Designing a nanobody against a Nitrosomonas phospholipid transport protein

The target is the phospholipid transport system transporter-binding protein of Nitrosomonas halophila, or possibly one domain of it. The site of interest is mostly helical and mixes hydrophobic side chains with polar and charged ones.

Target sequence: MTDGLENSVSVADDQLIVDGPILFENVMRVMQAGVVRIGGRRLEVDFTHVTEVDSSAVSMLLEWLRTAQAKGCQLRLVNLPENLRSLIKLYDVVDLLPLDDRNPS

Starting nanobody: QVQLVETGGGLVQPGGSLKLSCAASGSISSFLLMGWYRQAPGKQRELVATMLRGAPLFSEDSVKGRFTISRDNAKNTVYLQMNSLKPEDTAVYYCNALRGGRGIRDYWGQGTQVTVSS

Predicted complex (target, then binder):
């Protein structure tokens, strides 16, 4: 009840928008919110409004990927902030994640 | 094929401690996550603690401050040190690992029972 990181979800049928920080202290709540959404044919997760991350965010992405694979959901991750991309490279998981680099700039 | 074997469960009194071990057969060099889930009677399985290539992550609501996850790469083993155990920690504890490659491969152990009862 004191969860200040209940993510607001603005959805088309196949999109999840995540906002705010993704840090060790809140990642479990963000992770579960996404897991509940993974169940249709596809899901695009938009990170445009994510402000701050640490290494726990990478664990969250991998949990979402495992859930999507188990349910046959096509997962796409878009607009990742540079600090998250750096962590993904640091942990050597770039090739595993469904990163859509339509706008890599 | 990878097999995960949990050991270290048992019956303890409230306030007691246990150390769970999860030994993997074969190489764990490609494992991205290794960690622990638990399932109490009548409940869904829940995440207890995991490690991403050495970076621990714990559930804030249930285990923060009492449980410590660690890993011995030479032995392909992940540990969960559980202190100050409470009856609410009673569950089957499962080891889980994710391996990378073409897609994600998900491996589960058979589980070890932890019972906290006076």
């Amino acid at each position: 009840m004191t969860d200040g990181l209940e993510n607001s979800v603005s959805v088309a049928d196949d999109q999840l928008i995540v906002d705010g920080p993704i840090l060790f202290e809140n990642v479990m709540r963000v992770m579960q919110a996404g897991v509940v959404r993974i169940g249709g044919r596809r899901l695009e997760v938009d990170f445009t409004h994510v402000t701050e991350v640490d290494s726990s965010a990478v664990s969250m992405l991998l949990e979402w990927l495992r859930t999507a694979q188990a349910k046959g959901c096509q997962l796409r991750l878009v607009n990742l902030p540079e600090n998250l991309r750096s962590l993904i490279k640091l942990y050597d998981v770039v090739d595993l994640l469904p990163l859509d680099d339509r706008n890599p700039s | 094929q990878v097999q995960l074997v949990e050991t270290g469960g048992g019956l303890v009194q409230p306030g007691g401690s246990l150390k769970l071990s999860c030994a993997a057969s074969g190489s764990i060099s490609s494992f991205l996550l290794m960690g622990w889930y638990r399932q109490a009677p009548g409940k869904q399985r829940e995440l207890v603690a995991t490690m991403l290539r050495g970076a621990p992550l714990f559930s804030e609501d249930s285990v923060k401050g009492r449980f410590t996850i660690s890993r011995d790469n030479a032995k392909n083993t992940v540990y969960l040190q559980m202190n100050s155990l409470k009856p609410e920690d009673t569950a089957v504890y499962y080891c889980n690992a994710l391996r990378g490659g073409r897609g994600i491969r998900d491996y589960w152990g058979q589980g070890t029972q932890v019972t906290v009862s006076s």

Residues are numbered sequentially along each chain, not by an antibody scheme. Every structure and binding effect described here is computed rather than measured. Each mutant is built on and compared with the baseline, the best design so far. The first baseline is the starting nanobody, which has no reliably predicted position on the target.

1. Q: What happens on changing leucine 52 to serine in the binder's CDR2 loop? A: The mutant ranks lower, and Leu52 stays. Serine is smaller and more polar, but neither design docks convincingly, so contacts cannot explain the drop.

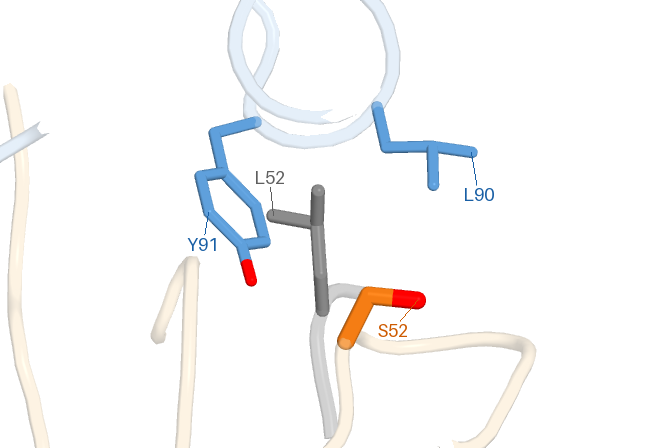
Leucine 52 (old side chain, gray) to serine (new, orange), with target Leu90 and Tyr91 in blue and the old binder overlaid on the new pose. Each close-up shows one of several predicted models, with close polar atoms joined by dashes; the text goes by what most predictions agree on, which may be fewer bonds.

2. Q: What about proline 56 to tryptophan, also in CDR2? A: The ranking is essentially unchanged. The new aromatic ring rests against target Phe24, but brings no clear advantage and is not kept.

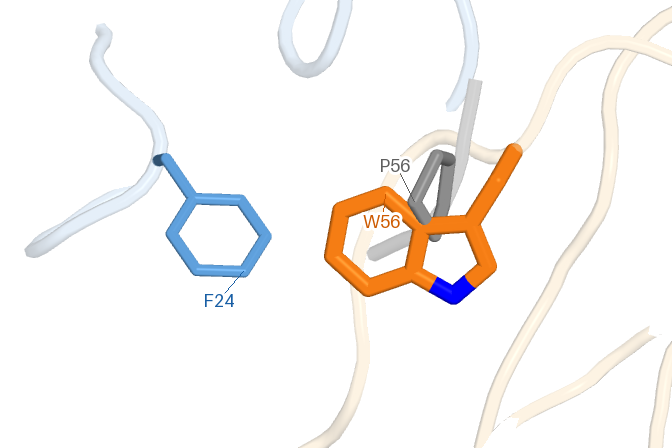
Proline 56 to tryptophan, with target Phe24.

3. Q: How does leucine 52 to tyrosine fare? A: It is disfavored by the calculation and set aside. Again, neither design has a dependable placement from which to read a reason.

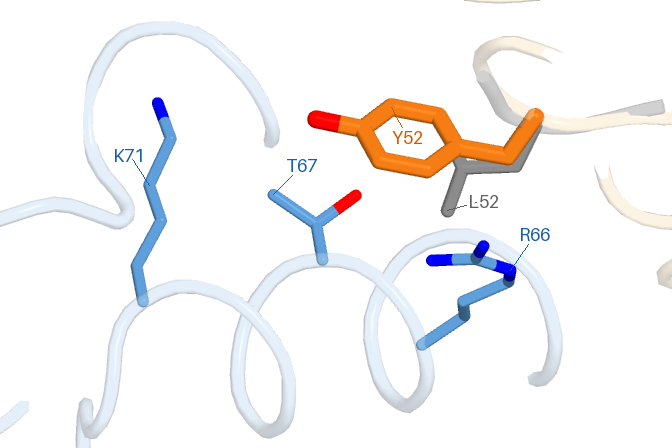
Leucine 52 to tyrosine, with target Arg66, Thr67 and Lys71 and the old binder overlaid on the new pose.

4. Q: What does phenylalanine 58 to proline do in CDR2? A: It is predicted to boost binding greatly, and this mutant becomes the baseline. The nanobody now has a defined placement, with Pro58 against Phe24 in a target loop. Proline restricts the backbone and offers a compact nonpolar ring, so it may help both shape and fit.

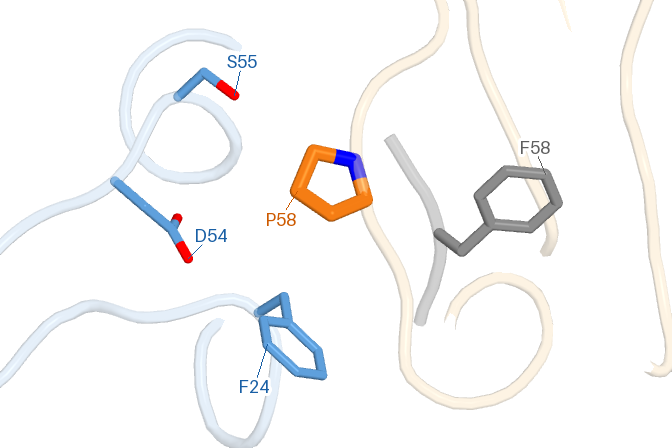
Phenylalanine 58 to proline, with target Phe24, Asp54 and Ser55 and the old binder overlaid on the new pose.

5. Q: What follows from leucine 98 to methionine in CDR3? A: The mutant ranks higher and takes over as the baseline. Leu98 lies against target Arg66, while Met98 keeps that contact and also reaches Leu62. Its longer, unbranched chain probably spans this stretch of helix more easily.

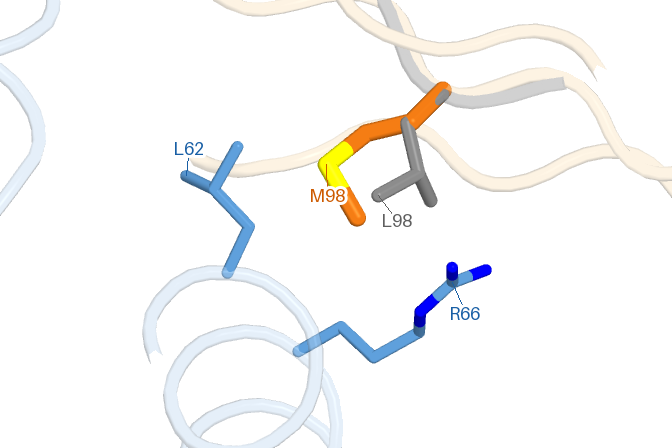
Leucine 98 to methionine, with target Leu62 and Arg66.

6. Q: And leucine 57 to methionine in CDR2? A: Predicted binding stays about level, so the baseline stands. The side chain still meets target Ser59 but trades Ser55 and Tyr91 for Phe24 and Ser56. Binder Pro58 also picks up target Ser56, and binder Ile104 packs against Gln69, without net benefit.

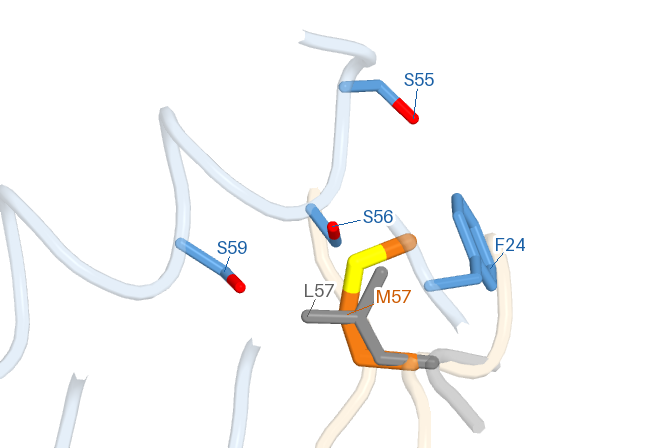
Leucine 57 to methionine, with target Phe24, Ser55, Ser56 and Ser59 and the old binder overlaid on the new pose.

7. Q: What is the effect of leucine 52 to glycine? A: It is expected to reduce affinity sharply and is dropped. In the baseline, Leu52 nestles against target Val58 and Tyr91; with glycine, the nanobody's placement becomes uncertain. Lost hydrophobic packing and a looser loop are both plausible causes.

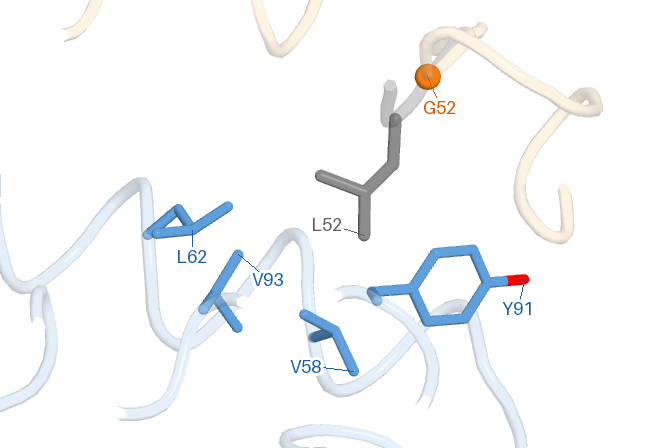
Leucine 52 to glycine, overlaid on the earlier pose, with target Val58, Leu62, Tyr91 and Val93.

8. Q: How does glycine 101 to serine in CDR3 compare? A: It ranks about the same and is not adopted. Gly101 only grazes target Leu96 and serine finds no lasting partner, suggesting a peripheral position.

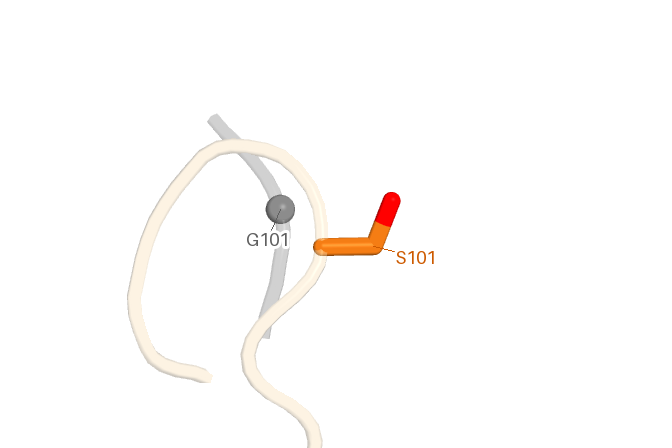
Glycine 101 to serine, with no target residue near enough to draw.

9. Q: What comes of combining leucine 32 to methionine and leucine 33 to arginine in CDR1 with threonine 50 to arginine in CDR2? A: The calculation strongly disfavors the set, and none is kept. In the baseline, both leucines lean on target Leu62, Leu32 also meets Leu96, and Thr50 brushes target Ser59. The mutant has no reliable pose. Crowding positive charges near hydrophobic surface could be responsible, but no single mutation can be blamed.

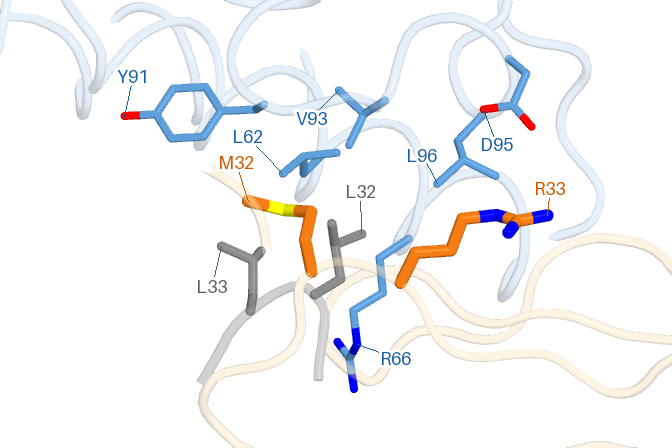
Leucine 32 to methionine and leucine 33 to arginine, with target residues including Leu62, Arg66, Val93 and Leu96.

10. Q: Where does arginine 53 to glycine in CDR2 rank? A: Far lower, so Arg53 remains. Arginine hydrogen-bonds to the backbone of target Tyr91 and Asp92 and lies against Asp92, whereas glycine merely skims Tyr91. Packing also disappears between binder Tyr37 and target Glu63, binder Leu57 and target Tyr91, and binder Val63 and target Phe24. The arginine may therefore steady the wider interface.

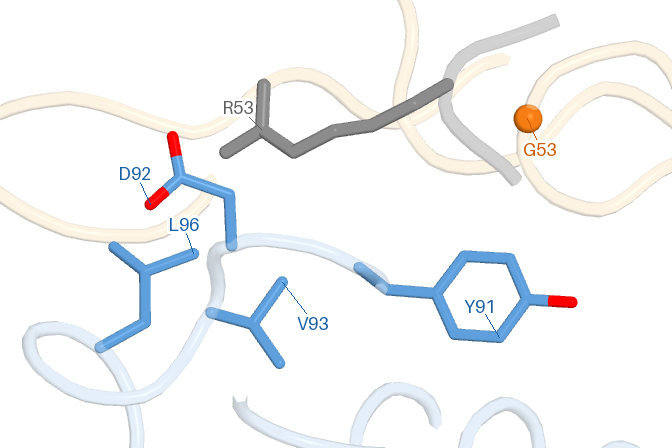
Arginine 53 to glycine, with target Tyr91, Asp92, Val93 and Leu96.

11. Q: What about alanine 55 to methionine in CDR2, plus methionine 98 to leucine and aspartate 106 to asparagine in CDR3? A: Together they are predicted to diminish binding greatly, and the baseline holds. Before the change, Ala55 lightly touches target Tyr91, Met98 contacts Leu62 and Arg66, and Asp106 forms a salt bridge with Arg66. Afterward, no trustworthy pose emerges. Undoing the gain at 98 and removing the negative charge may both contribute, though their effects cannot be separated from the added bulk at 55.

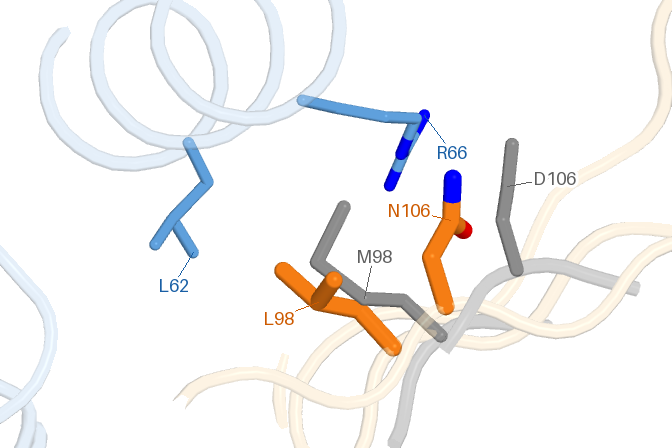
Methionine 98 to leucine and aspartate 106 to asparagine, with target Leu62 and Arg66.

12. Q: How do leucine 57 to threonine and serine 59 to arginine in CDR2 fare alongside isoleucine 104 to leucine in CDR3? A: The mutant ranks far lower and is discarded. Thr57 keeps target Ser55 but loses target Ser59 and Tyr91, while binder position 59 gives up its faint touch on Phe24. Leu104 preserves the packing against target Leu65 and Arg66 and the backbone hydrogen bond to Gln69. Elsewhere, binder Trp108 gains Arg66, but Leu32 leaves target Leu62 and Pro58 leaves Phe24. This pattern points toward the CDR2 mutations without isolating them.

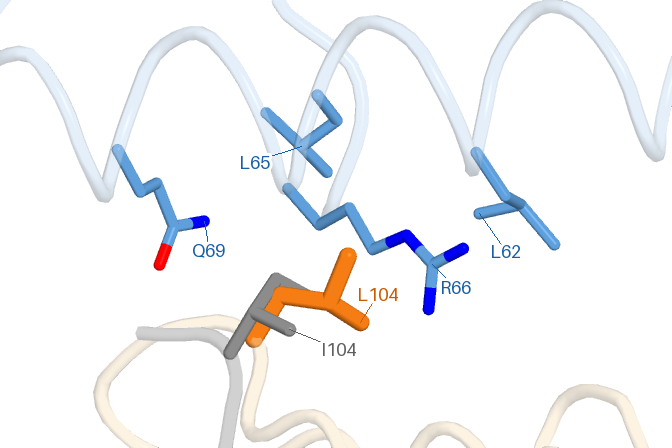
Isoleucine 104 to leucine, with target Leu62, Leu65, Arg66 and Gln69.

13. Q: What does alanine 55 to valine do? A: Expected affinity hardly moves, and alanine is retained. Either side chain makes only glancing contact with target Tyr91. Binder Leu57 loses its packing against target Ser59 and Tyr91, apparently at little cost.

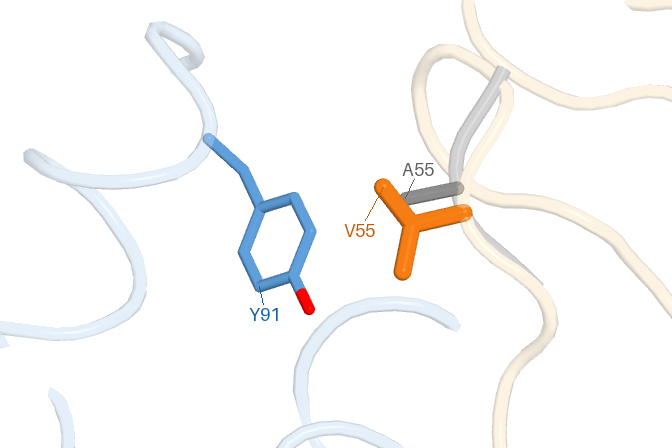
Alanine 55 to valine, with target Tyr91.

14. Q: And glycine 103 to aspartate in CDR3? A: The calculation shows no real preference, leaving the baseline in place. Aspartate settles against target Gln69, which glycine scarcely reaches, but the closer contact yields no predicted gain.

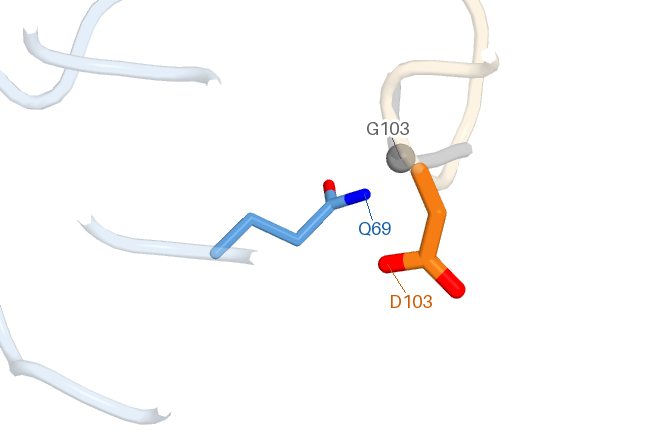
Glycine 103 to aspartate, with target Gln69.

15. Q: What results from leucine 33 to arginine, leucine 57 to methionine and isoleucine 104 to leucine together? A: The combination is expected to enhance affinity and becomes the baseline, in a shifted pose. Arg33 keeps leucine's contact with target Leu62, hydrogen-bonds to target Ser59 and forms a salt bridge with Glu63, although the like charge of Arg66 is close. Met57 again swaps target Ser55 and Tyr91 for Phe24 and Ser56. Leu104 stays against Leu65 and Arg66 but loses the backbone bond to Gln69. Meanwhile, binder Leu32 moves from target Leu96 to Val93, Pro58 gains target Val27, and Arg53 releases Asp92 to lie against Tyr91. The salt bridge is a tempting explanation, since Met57 alone is neutral. However, Arg33 and Leu104 each also appear in a strongly disfavored mutant, so the credit belongs to the combination.

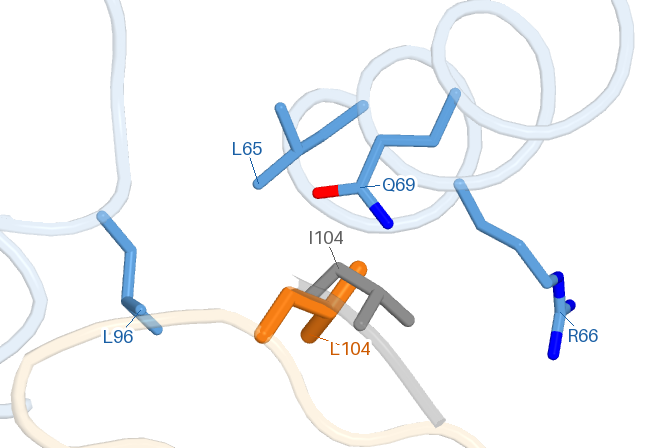
Isoleucine 104 to leucine, with target Leu65, Arg66, Gln69 and Leu96.

16. Q: How does leucine 32 to arginine in CDR1 fare? A: It is heavily disfavored by the calculation, and Leu32 stays. Leucine sits against target Leu62 and Val93, while the arginine mutant cannot be placed with confidence. Those nonpolar side chains offer nothing to offset a buried charge, which probably explains the loss.

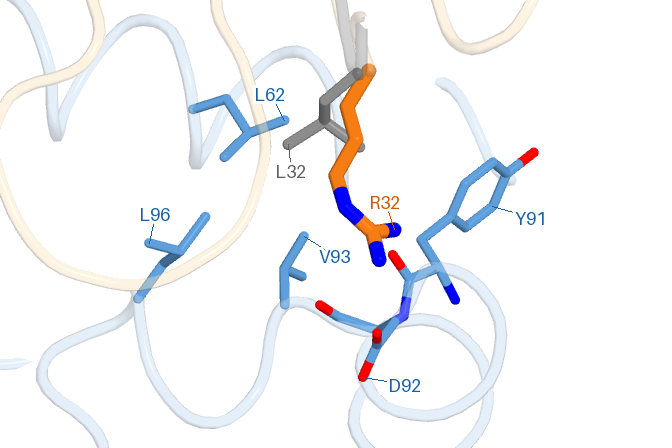
Leucine 32 to arginine, overlaid on the earlier pose, with target Leu62, Tyr91, Asp92, Val93 and Leu96.

The best design overall is mutant 15, which ranks far higher than the start and has a confidently predicted interface. It differs from the starting nanobody by Arg33, Met57, Pro58, Met98 and Leu104.

Final sequence: QVQLVETGGGLVQPGGSLKLSCAASGSISSFLRMGWYRQAPGKQRELVATMLRGAPMPSEDSVKGRFTISRDNAKNTVYLQMNSLKPEDTAVYYCNAMRGGRGLRDYWGQGTQVTVSS

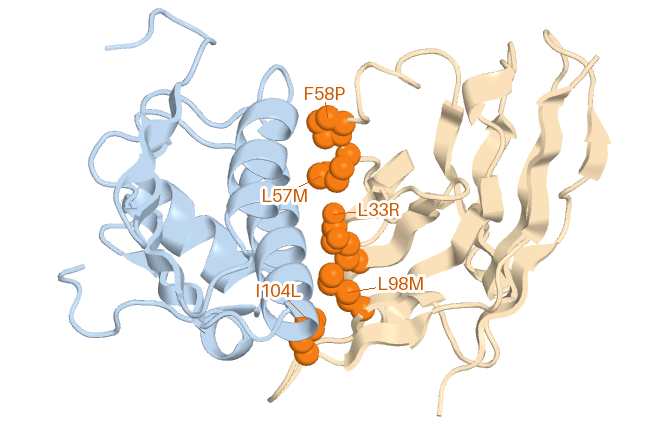
The whole final complex, with the target in pale blue, the binder in pale orange and side chains that differ from the start as orange spheres.

The predictions favor a binder that covers this target's hydrophobic patches with nonpolar side chains. Binder Leu32 meets target Leu62 and Val93, Leu52 meets Val58 and Tyr91, and Met98 spans Leu62 and Arg66. The binder's rigid Pro58 sits among target Phe24, Val27, Met28 and Ser56. Met57 and Leu104 extend the packing, as do framework Leu47 against target Met31 and Glu60 against Met28, though none has an isolated benefit.

They also favor polar groups that have partners. Binder Arg53 bonds to the backbone of target Tyr91, and Arg33, in its final combination, joins framework Tyr37 in engaging target Glu63. Binder Asp106 and Trp108 flank target Arg66, although the earlier salt bridge from Asp106 is absent in the final model.

The calculations argue against putting a positive charge at binder position 32, replacing Leu52 with glycine, serine or tyrosine, or removing the Arg53 side chain. The substitutions tried singly at 55, 56, 101 and 103 make little predicted difference, even where they add a contact.